# Side chains at the interface of a MraZ minibinder

The target is the transcriptional regulator MraZ from Rhodospirillaceae.

Target sequence: MALFLSTFVNKVDKKGRVSVPAPFRTALAEQPYAGILAYRSLHGPWIEAAGIDRLQKFSDELEQLDPDRPEEAERYTLLSTLLGETYQLAWDEGGRVLLPQPLLDYAGIGEEAAFVGQGKHFLIRDPSQQRAIVEATIASRLEAKKSKDSPPKAPSPGRD

Starting binder: GLEQKVKEAKGAYQRARKNFGKKAKKFEKAAKKYIANDDEEKYKELRREYNEAFQISYGALLTFLRANYGWKQAKEELREARAAQ

Predicted complex (target, then binder):
Amino acid sequence: MALFLSTFVNKVDKKGRVSVPAPFRTALAEQPYAGILAYRSLHGPWIEAAGIDRLQKFSDELEQLDPDRPEEAERYTLLSTLLGETYQLAWDEGGRVLLPQPLLDYAGIGEEAAFVGQGKHFLIRDPSQQRAIVEATIASRLEAKKSKDSPPKAPSPGRD
Amino acid sequence: GLEQKVKEAKGAYQRARKNFGKKAKKFEKAAKKYIANDDEEKYKELRREYNEAFQISYGALLTFLRANYGWKQAKEELREARAAQ
């Protein structure tokens, strides 16, 4: 099972070539394919990427869903779309992949890309977006902790 | 029976895995040439070879994923049948 941790920033050249971090390539060494599987995230404007084992899980779930059942149809459509929009990207001897322009545009990636480990998959983001998300997450968590540690306000009588 | 179904599904899995491995190696080779290329005269031909190998390899990948699922399901069916005995 592949495991992706930490954040690495690599340069993207004019043709869209970028090195996949060596630890992420090592995490994928046992699959029968030298590369990544990449797709547009449904959670924000960034790329999600993984190995074959994660896409196997998506494909297995899709096989078990019945698109004619209303409660399953949305999930079926999401997974079917994800698999249909996945790019198989092989790396070269130096570990570089060619990111397709549609993925670069979607993620707003220019001259650098942040490879962000998420455990069983990783993200490819604009580095300033990654920094902004991390900073906002920390700020939100600290504010939530402050609110939880404060005594609750008494309810105001007659509030409409 | 179910034992023969598992044996047939395993065979289909092994063939699909081997075929994907072969197509993926061809795609990796085409990708290495295309990614490393700075020669403008070769660019269009290398892109064409890359795109062709990609389509073949991704099709083989999807077949491999389905065959793996089929084998897992056949094994689970046999396991459940034996547990009910």

Every structure and binding effect here is computed rather than measured.

## Along the binder's two helices

Ala31, in the binder's first helix, only grazes target Ala90. What affinity change should we expect from p.Ala31Gly?

Prediction: A large decrease, so the starting design remains the current lead. No reliable bound arrangement emerges. Glycine may loosen the helix, and even a methyl group may fill useful space here.

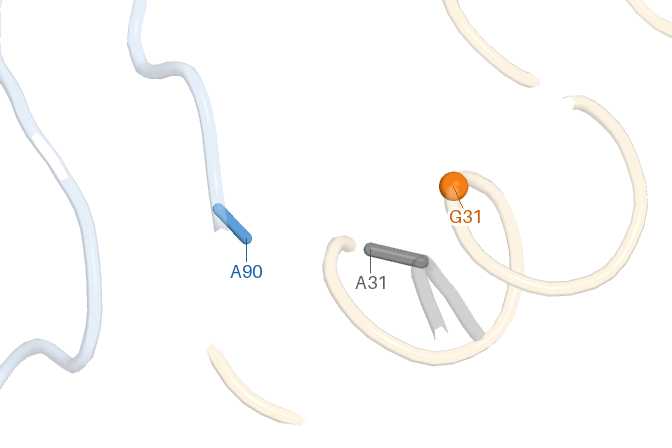
The p.Ala31Gly swap beside target Ala90, with the old side chain in gray, the new in orange and the target in blue. Throughout, dashed lines are the polar contacts of just the one model drawn; the text follows the consensus of the predictions, so the two can differ.

Binder Gly21, in the same helix, just reaches Pro32 in a target loop. Does p.Gly21Lys leave binding increased, decreased or unchanged?

Prediction: Increased, and this becomes the current lead. Lys21 rests against target Pro32. Its flexible chain probably offers the ring some nonpolar surface while leaving the charged tip in water.

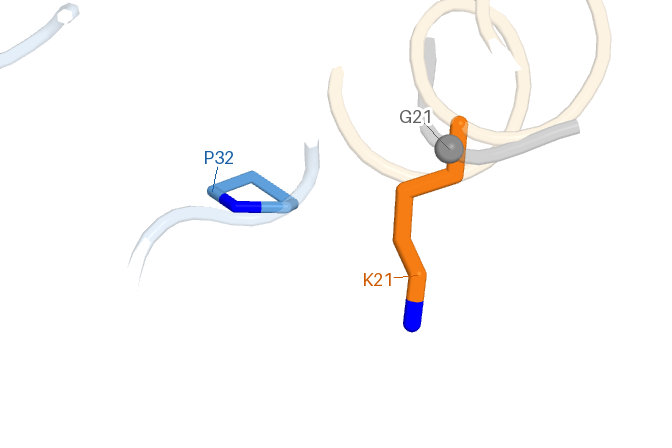
The p.Gly21Lys swap beside target Pro32.

In the second helix, binder Arg66 forms a salt bridge with target Glu63. Should p.Arg66Pro bind worse than the current lead?

Prediction: Yes, far worse, and the swap is dropped. Pro66 scarcely meets target Ser59 and Glu63. Binder Phe54 and Tyr58 lose their packing against target Tyr87 and Thr86 respectively, although binder Arg17 gains target Pro32. Proline lacks a backbone amide hydrogen, so it probably distorts the helix as well as removing the charge pair.

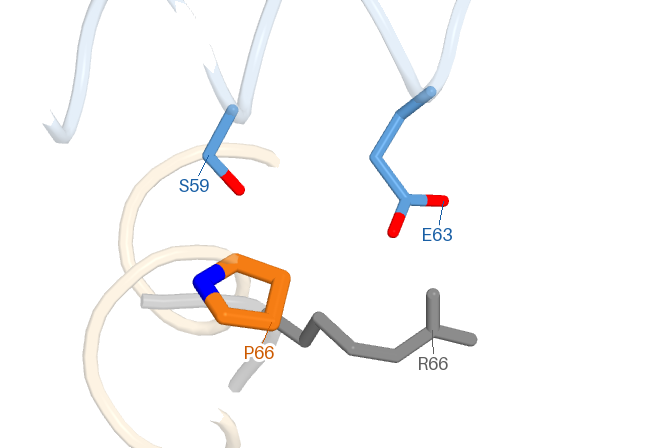
The p.Arg66Pro swap with target Ser59 and Glu63.

Return to binder Lys21, lying against target Pro32. Would p.Lys21Tyr bind better or worse than the current lead?

Prediction: Much worse, so lysine stays. Tyrosine also lies against Pro32, and the contacts do not explain the drop. Perhaps this site suits a flexible, charged chain better than a rigid ring.

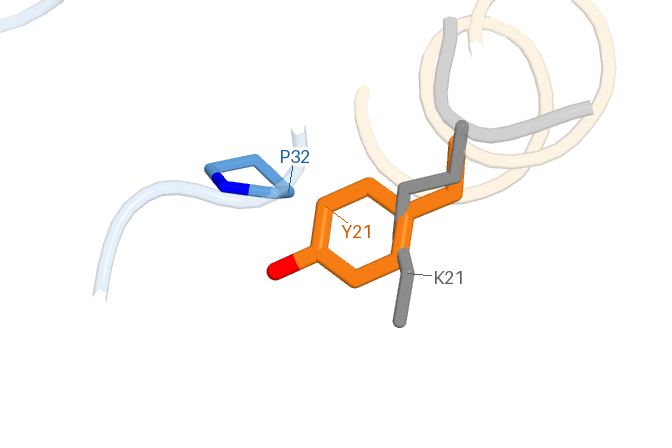
The p.Lys21Tyr swap beside target Pro32.

## Near the target's acidic side chains

Binder Ala36, ending the first helix, brushes target Arg17 and Arg96, while binder Phe64 in the second brushes target Ile52. How does p.Ala36Lys/p.Phe64Met measure up?

Prediction: It probably outperforms the current lead, and both swaps carry forward. Lys36 forms a salt bridge with target Glu93, Met64 still only brushes Ile52, and binder Arg17 settles against target Pro32. The charge pair is a plausible contributor, but this step cannot separate the two swaps.

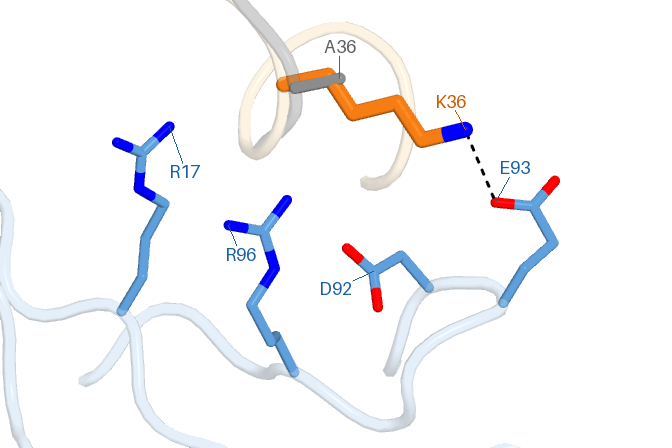
The p.Ala36Lys swap with target Arg17, Asp92, Glu93 and Arg96.

Tyr69, in the binder's second helix, lies across Asp60, Glu63 and Gln64 of a target helix. Following p.Tyr69Lys, how does binding compare?

Prediction: It is far weaker than the current lead's, so tyrosine stays. The variant cannot be placed on the target with confidence. Lysine might seem a natural partner for acidic residues, but the ring's broad surface apparently matters more.

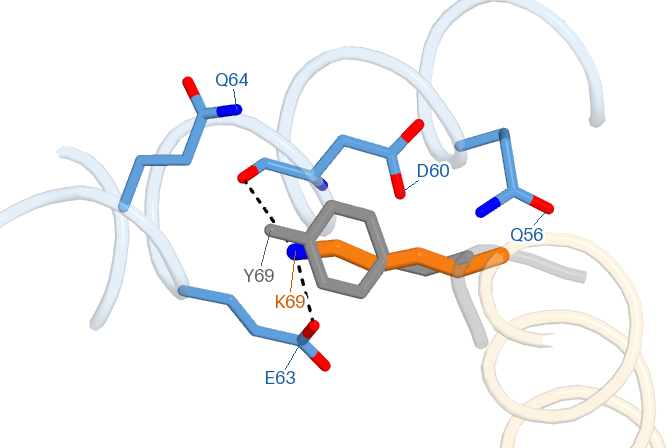
The p.Tyr69Lys swap with target Gln56, Asp60, Glu63 and Gln64.

Binder Lys32, in the first helix, leans on target Asp92 and Glu93, forming a salt bridge with the latter. Binder Asn68, in the second, touches and hydrogen-bonds to target Gln56. What affinity change is expected from p.Lys32Tyr/p.Asn68Ser?

Prediction: A large decrease, and neither swap is kept. There is no dependable model of the complex. Tyrosine removes a charge and serine may be too short to reach Gln56, so either or both could be responsible.

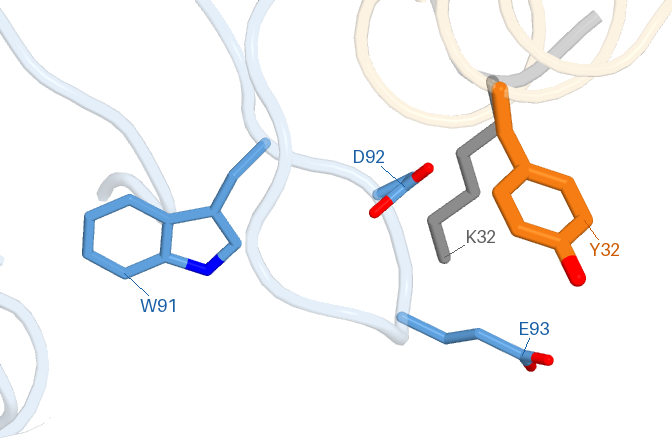
The p.Lys32Tyr swap with target Trp91, Asp92 and Glu93.

## Nonpolar patches and the acidic loop

Phe20, in the binder's first helix, nestles among target Pro32, Tyr33 and Ile52. How would you classify binding after p.Phe20Ala: increased, decreased or unchanged?

Prediction: Decreased, so phenylalanine remains. Ala20 makes no lasting target contact, and binder Arg17 leaves target Pro32. Binder Ala24 gains target Tyr33, but a methyl group probably cannot replace the surface the ring covered.

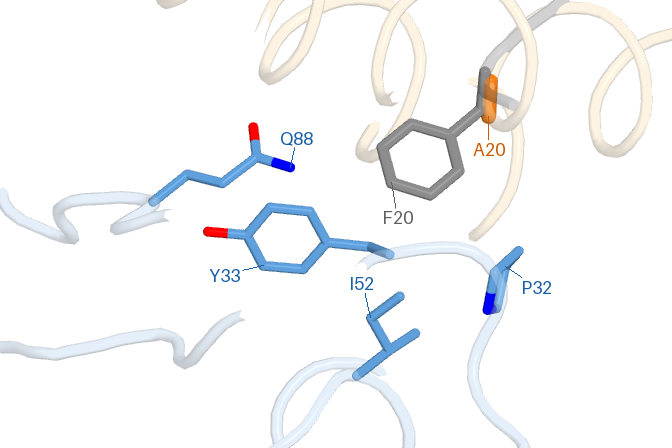
The p.Phe20Ala swap with target Pro32, Tyr33, Ile52 and Gln88.

Consider binder Lys32 again, touching target Asp92 and paired with Glu93. Should p.Lys32Arg bind worse than the current lead?

Prediction: No, about the same, and lysine is retained. Arginine keeps the Asp92 contact and the Glu93 salt bridge, which suggests that either long, positive side chain serves.

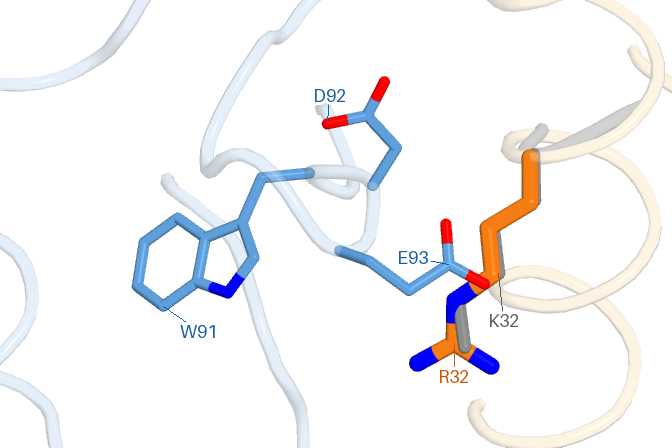
The p.Lys32Arg swap with target Trp91, Asp92 and Glu93.

Leu65, in the binder's second helix, fits against target Leu55, Gln56 and Ser59, and its backbone hydrogen-bonds to Gln56. If you ordered p.Leu65Thr, would you expect better or worse binding?

Prediction: Far worse, and the current lead stands. No convincing binding mode is found. Threonine is shorter, more polar and less comfortable in a helix, so it probably cannot reproduce leucine's fit.

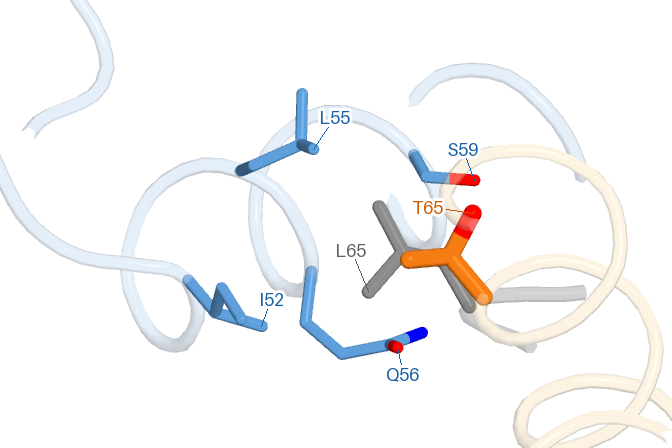
The p.Leu65Thr swap with target Ile52, Leu55, Gln56 and Ser59.

## The target's strands and a neighboring loop

Tyr43, in the binder's second helix, has no consistent partner on the target. How would you rate p.Tyr43Glu?

Prediction: It probably outperforms the current lead, and takes its place. Glu43 forms a salt bridge with Lys15 in a target loop. Binder Asp38 gives up its own bridge to that lysine, while binder Tyr34 gains packing and a backbone hydrogen bond there. The new acid may hold the lysine in a more favorable position.

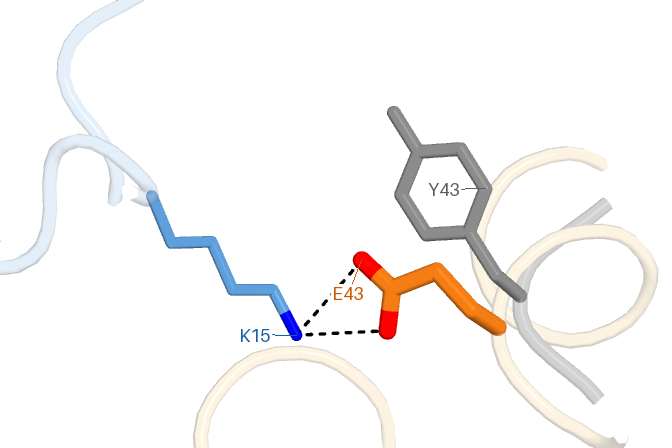
The p.Tyr43Glu swap beside target Lys15.

Ile35, in the binder's first helix, sits among target Arg17, Asp92, Arg96 and Val97, with its backbone hydrogen-bonded to that Arg17. After p.Ile35Tyr, how does the binder compare with the current lead?

Prediction: It binds worse, so isoleucine stays. Tyrosine keeps the backbone bond, trades target Arg96 for Leu98, and hydrogen-bonds to the backbones of target Ala90 and Leu98. However, binder Tyr34 loses its hold on target Lys15, and binder Lys36 its bridge to target Glu93. The larger ring may gain contacts at its neighbors' expense.

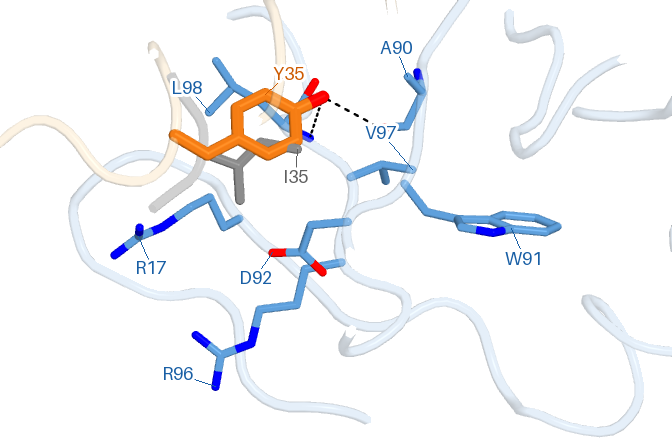
The p.Ile35Tyr swap with target Arg17, Ala90, Asp92, Arg96, Val97 and Leu98.

Phe54, in the binder's second helix, rests on Tyr87 and Gln88 of a target strand. What should p.Phe54Gln do to affinity?

Prediction: Increase it, making this the current lead. Gln54 hydrogen-bonds to the backbone of target Gln88, and binder Tyr58 gains packing against target Leu37 and Gln88. Binder Phe27 loses target Tyr33, and binder Lys36 its bridge to target Glu93. An amide probably suits the strand's available backbone better than a nonpolar ring does.

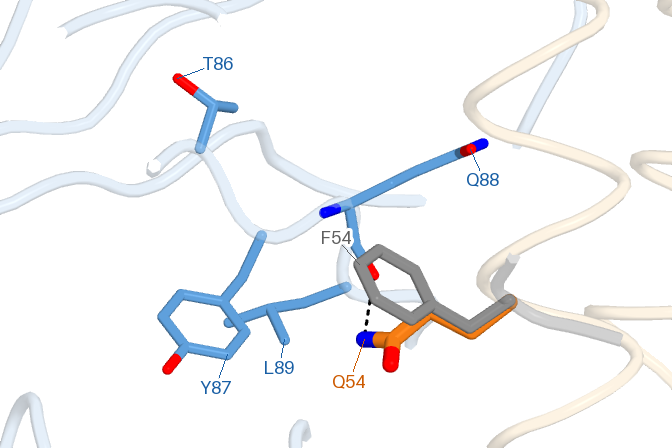
The p.Phe54Gln swap with target Thr86, Tyr87, Gln88 and Leu89.

One helical turn along, binder Ser57 hydrogen-bonds to target Gln88. Is binding increased, decreased or unchanged by p.Ser57Tyr?

Prediction: Greatly decreased, so serine is kept. The modelled complex is too uncertain to read. A likely explanation is that the ring cannot fit where the small hydroxyl sits.

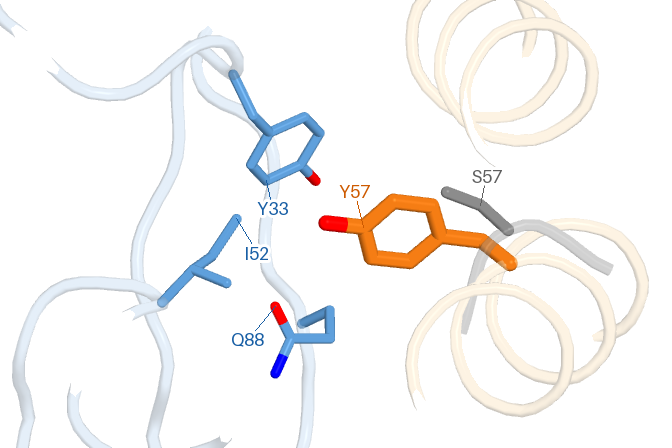
The p.Ser57Tyr swap with target Tyr33, Ile52 and Gln88.

Binder Ile35 now touches target Leu98 as well as Arg17, Asp92, Arg96 and Val97. Should p.Ile35Thr bind worse than the current lead?

Prediction: No, about the same, and isoleucine stays. Threonine keeps the backbone bond to target Arg17 but packs against only that residue and Leu98, while binder Lys36 regains its bridge to target Glu93. Taken with the tyrosine result, this suggests that a compact, branched shape matters more here than extensive contact.

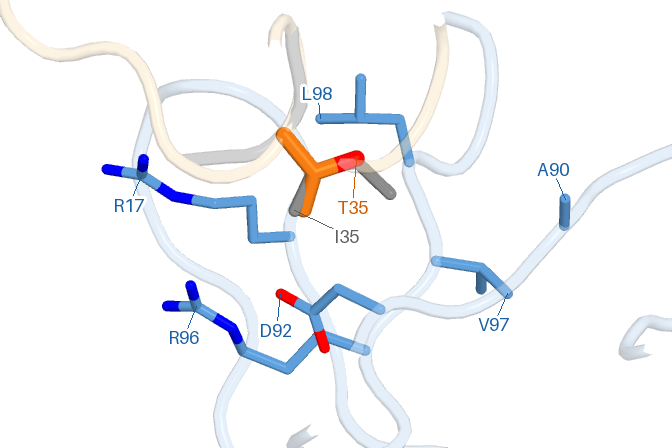
The p.Ile35Thr swap with target Arg17, Ala90, Asp92, Arg96, Val97 and Leu98.

## The whole interface

The best design overall carries p.Gly21Lys/p.Ala36Lys/p.Tyr43Glu/p.Phe54Gln/p.Phe64Met. It is predicted to bind far better than the start, with a confidently modelled interface.

Final binder: GLEQKVKEAKGAYQRARKNFKKKAKKFEKAAKKYIKNDDEEKEKELRREYNEAQQISYGALLTMLRANYGWKQAKEELREARAAQ

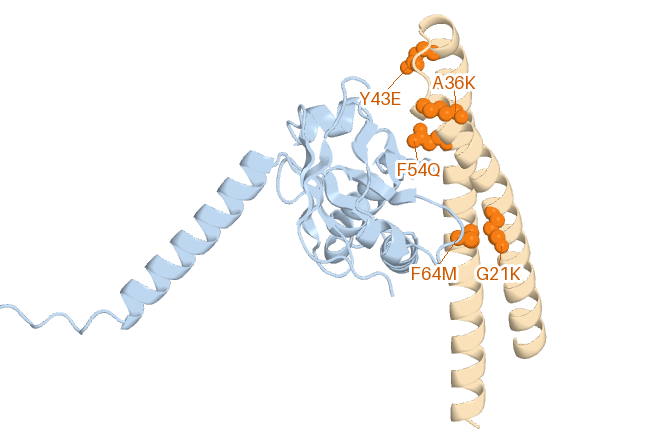
The final complex, with the target in pale blue, the binder in pale orange and side chains that differ from the start as orange spheres.

What, then, does MraZ want? On the binder's first helix, the predictions favor a large nonpolar side chain at 20 and lysine at 21, both against target Pro32, along with alanine at 31 and a compact, branched residue at 35. Lysine or arginine at 32 pairs with target Glu93.

On the second helix, they favor an acid at 43 for target Lys15, and glutamine at 54 and a small serine at 57 for hydrogen bonds to target Gln88. Leucine at 65 and tyrosine at 69 supply packing against the target helix. Binder Lys36 and Met64 are supported only as a pair.

The predictions argue against glycine at 31, proline at 66, tyrosine at 21, 35 or 57, smaller side chains at 20 or 65, and trading the ring at 69 for a positive charge.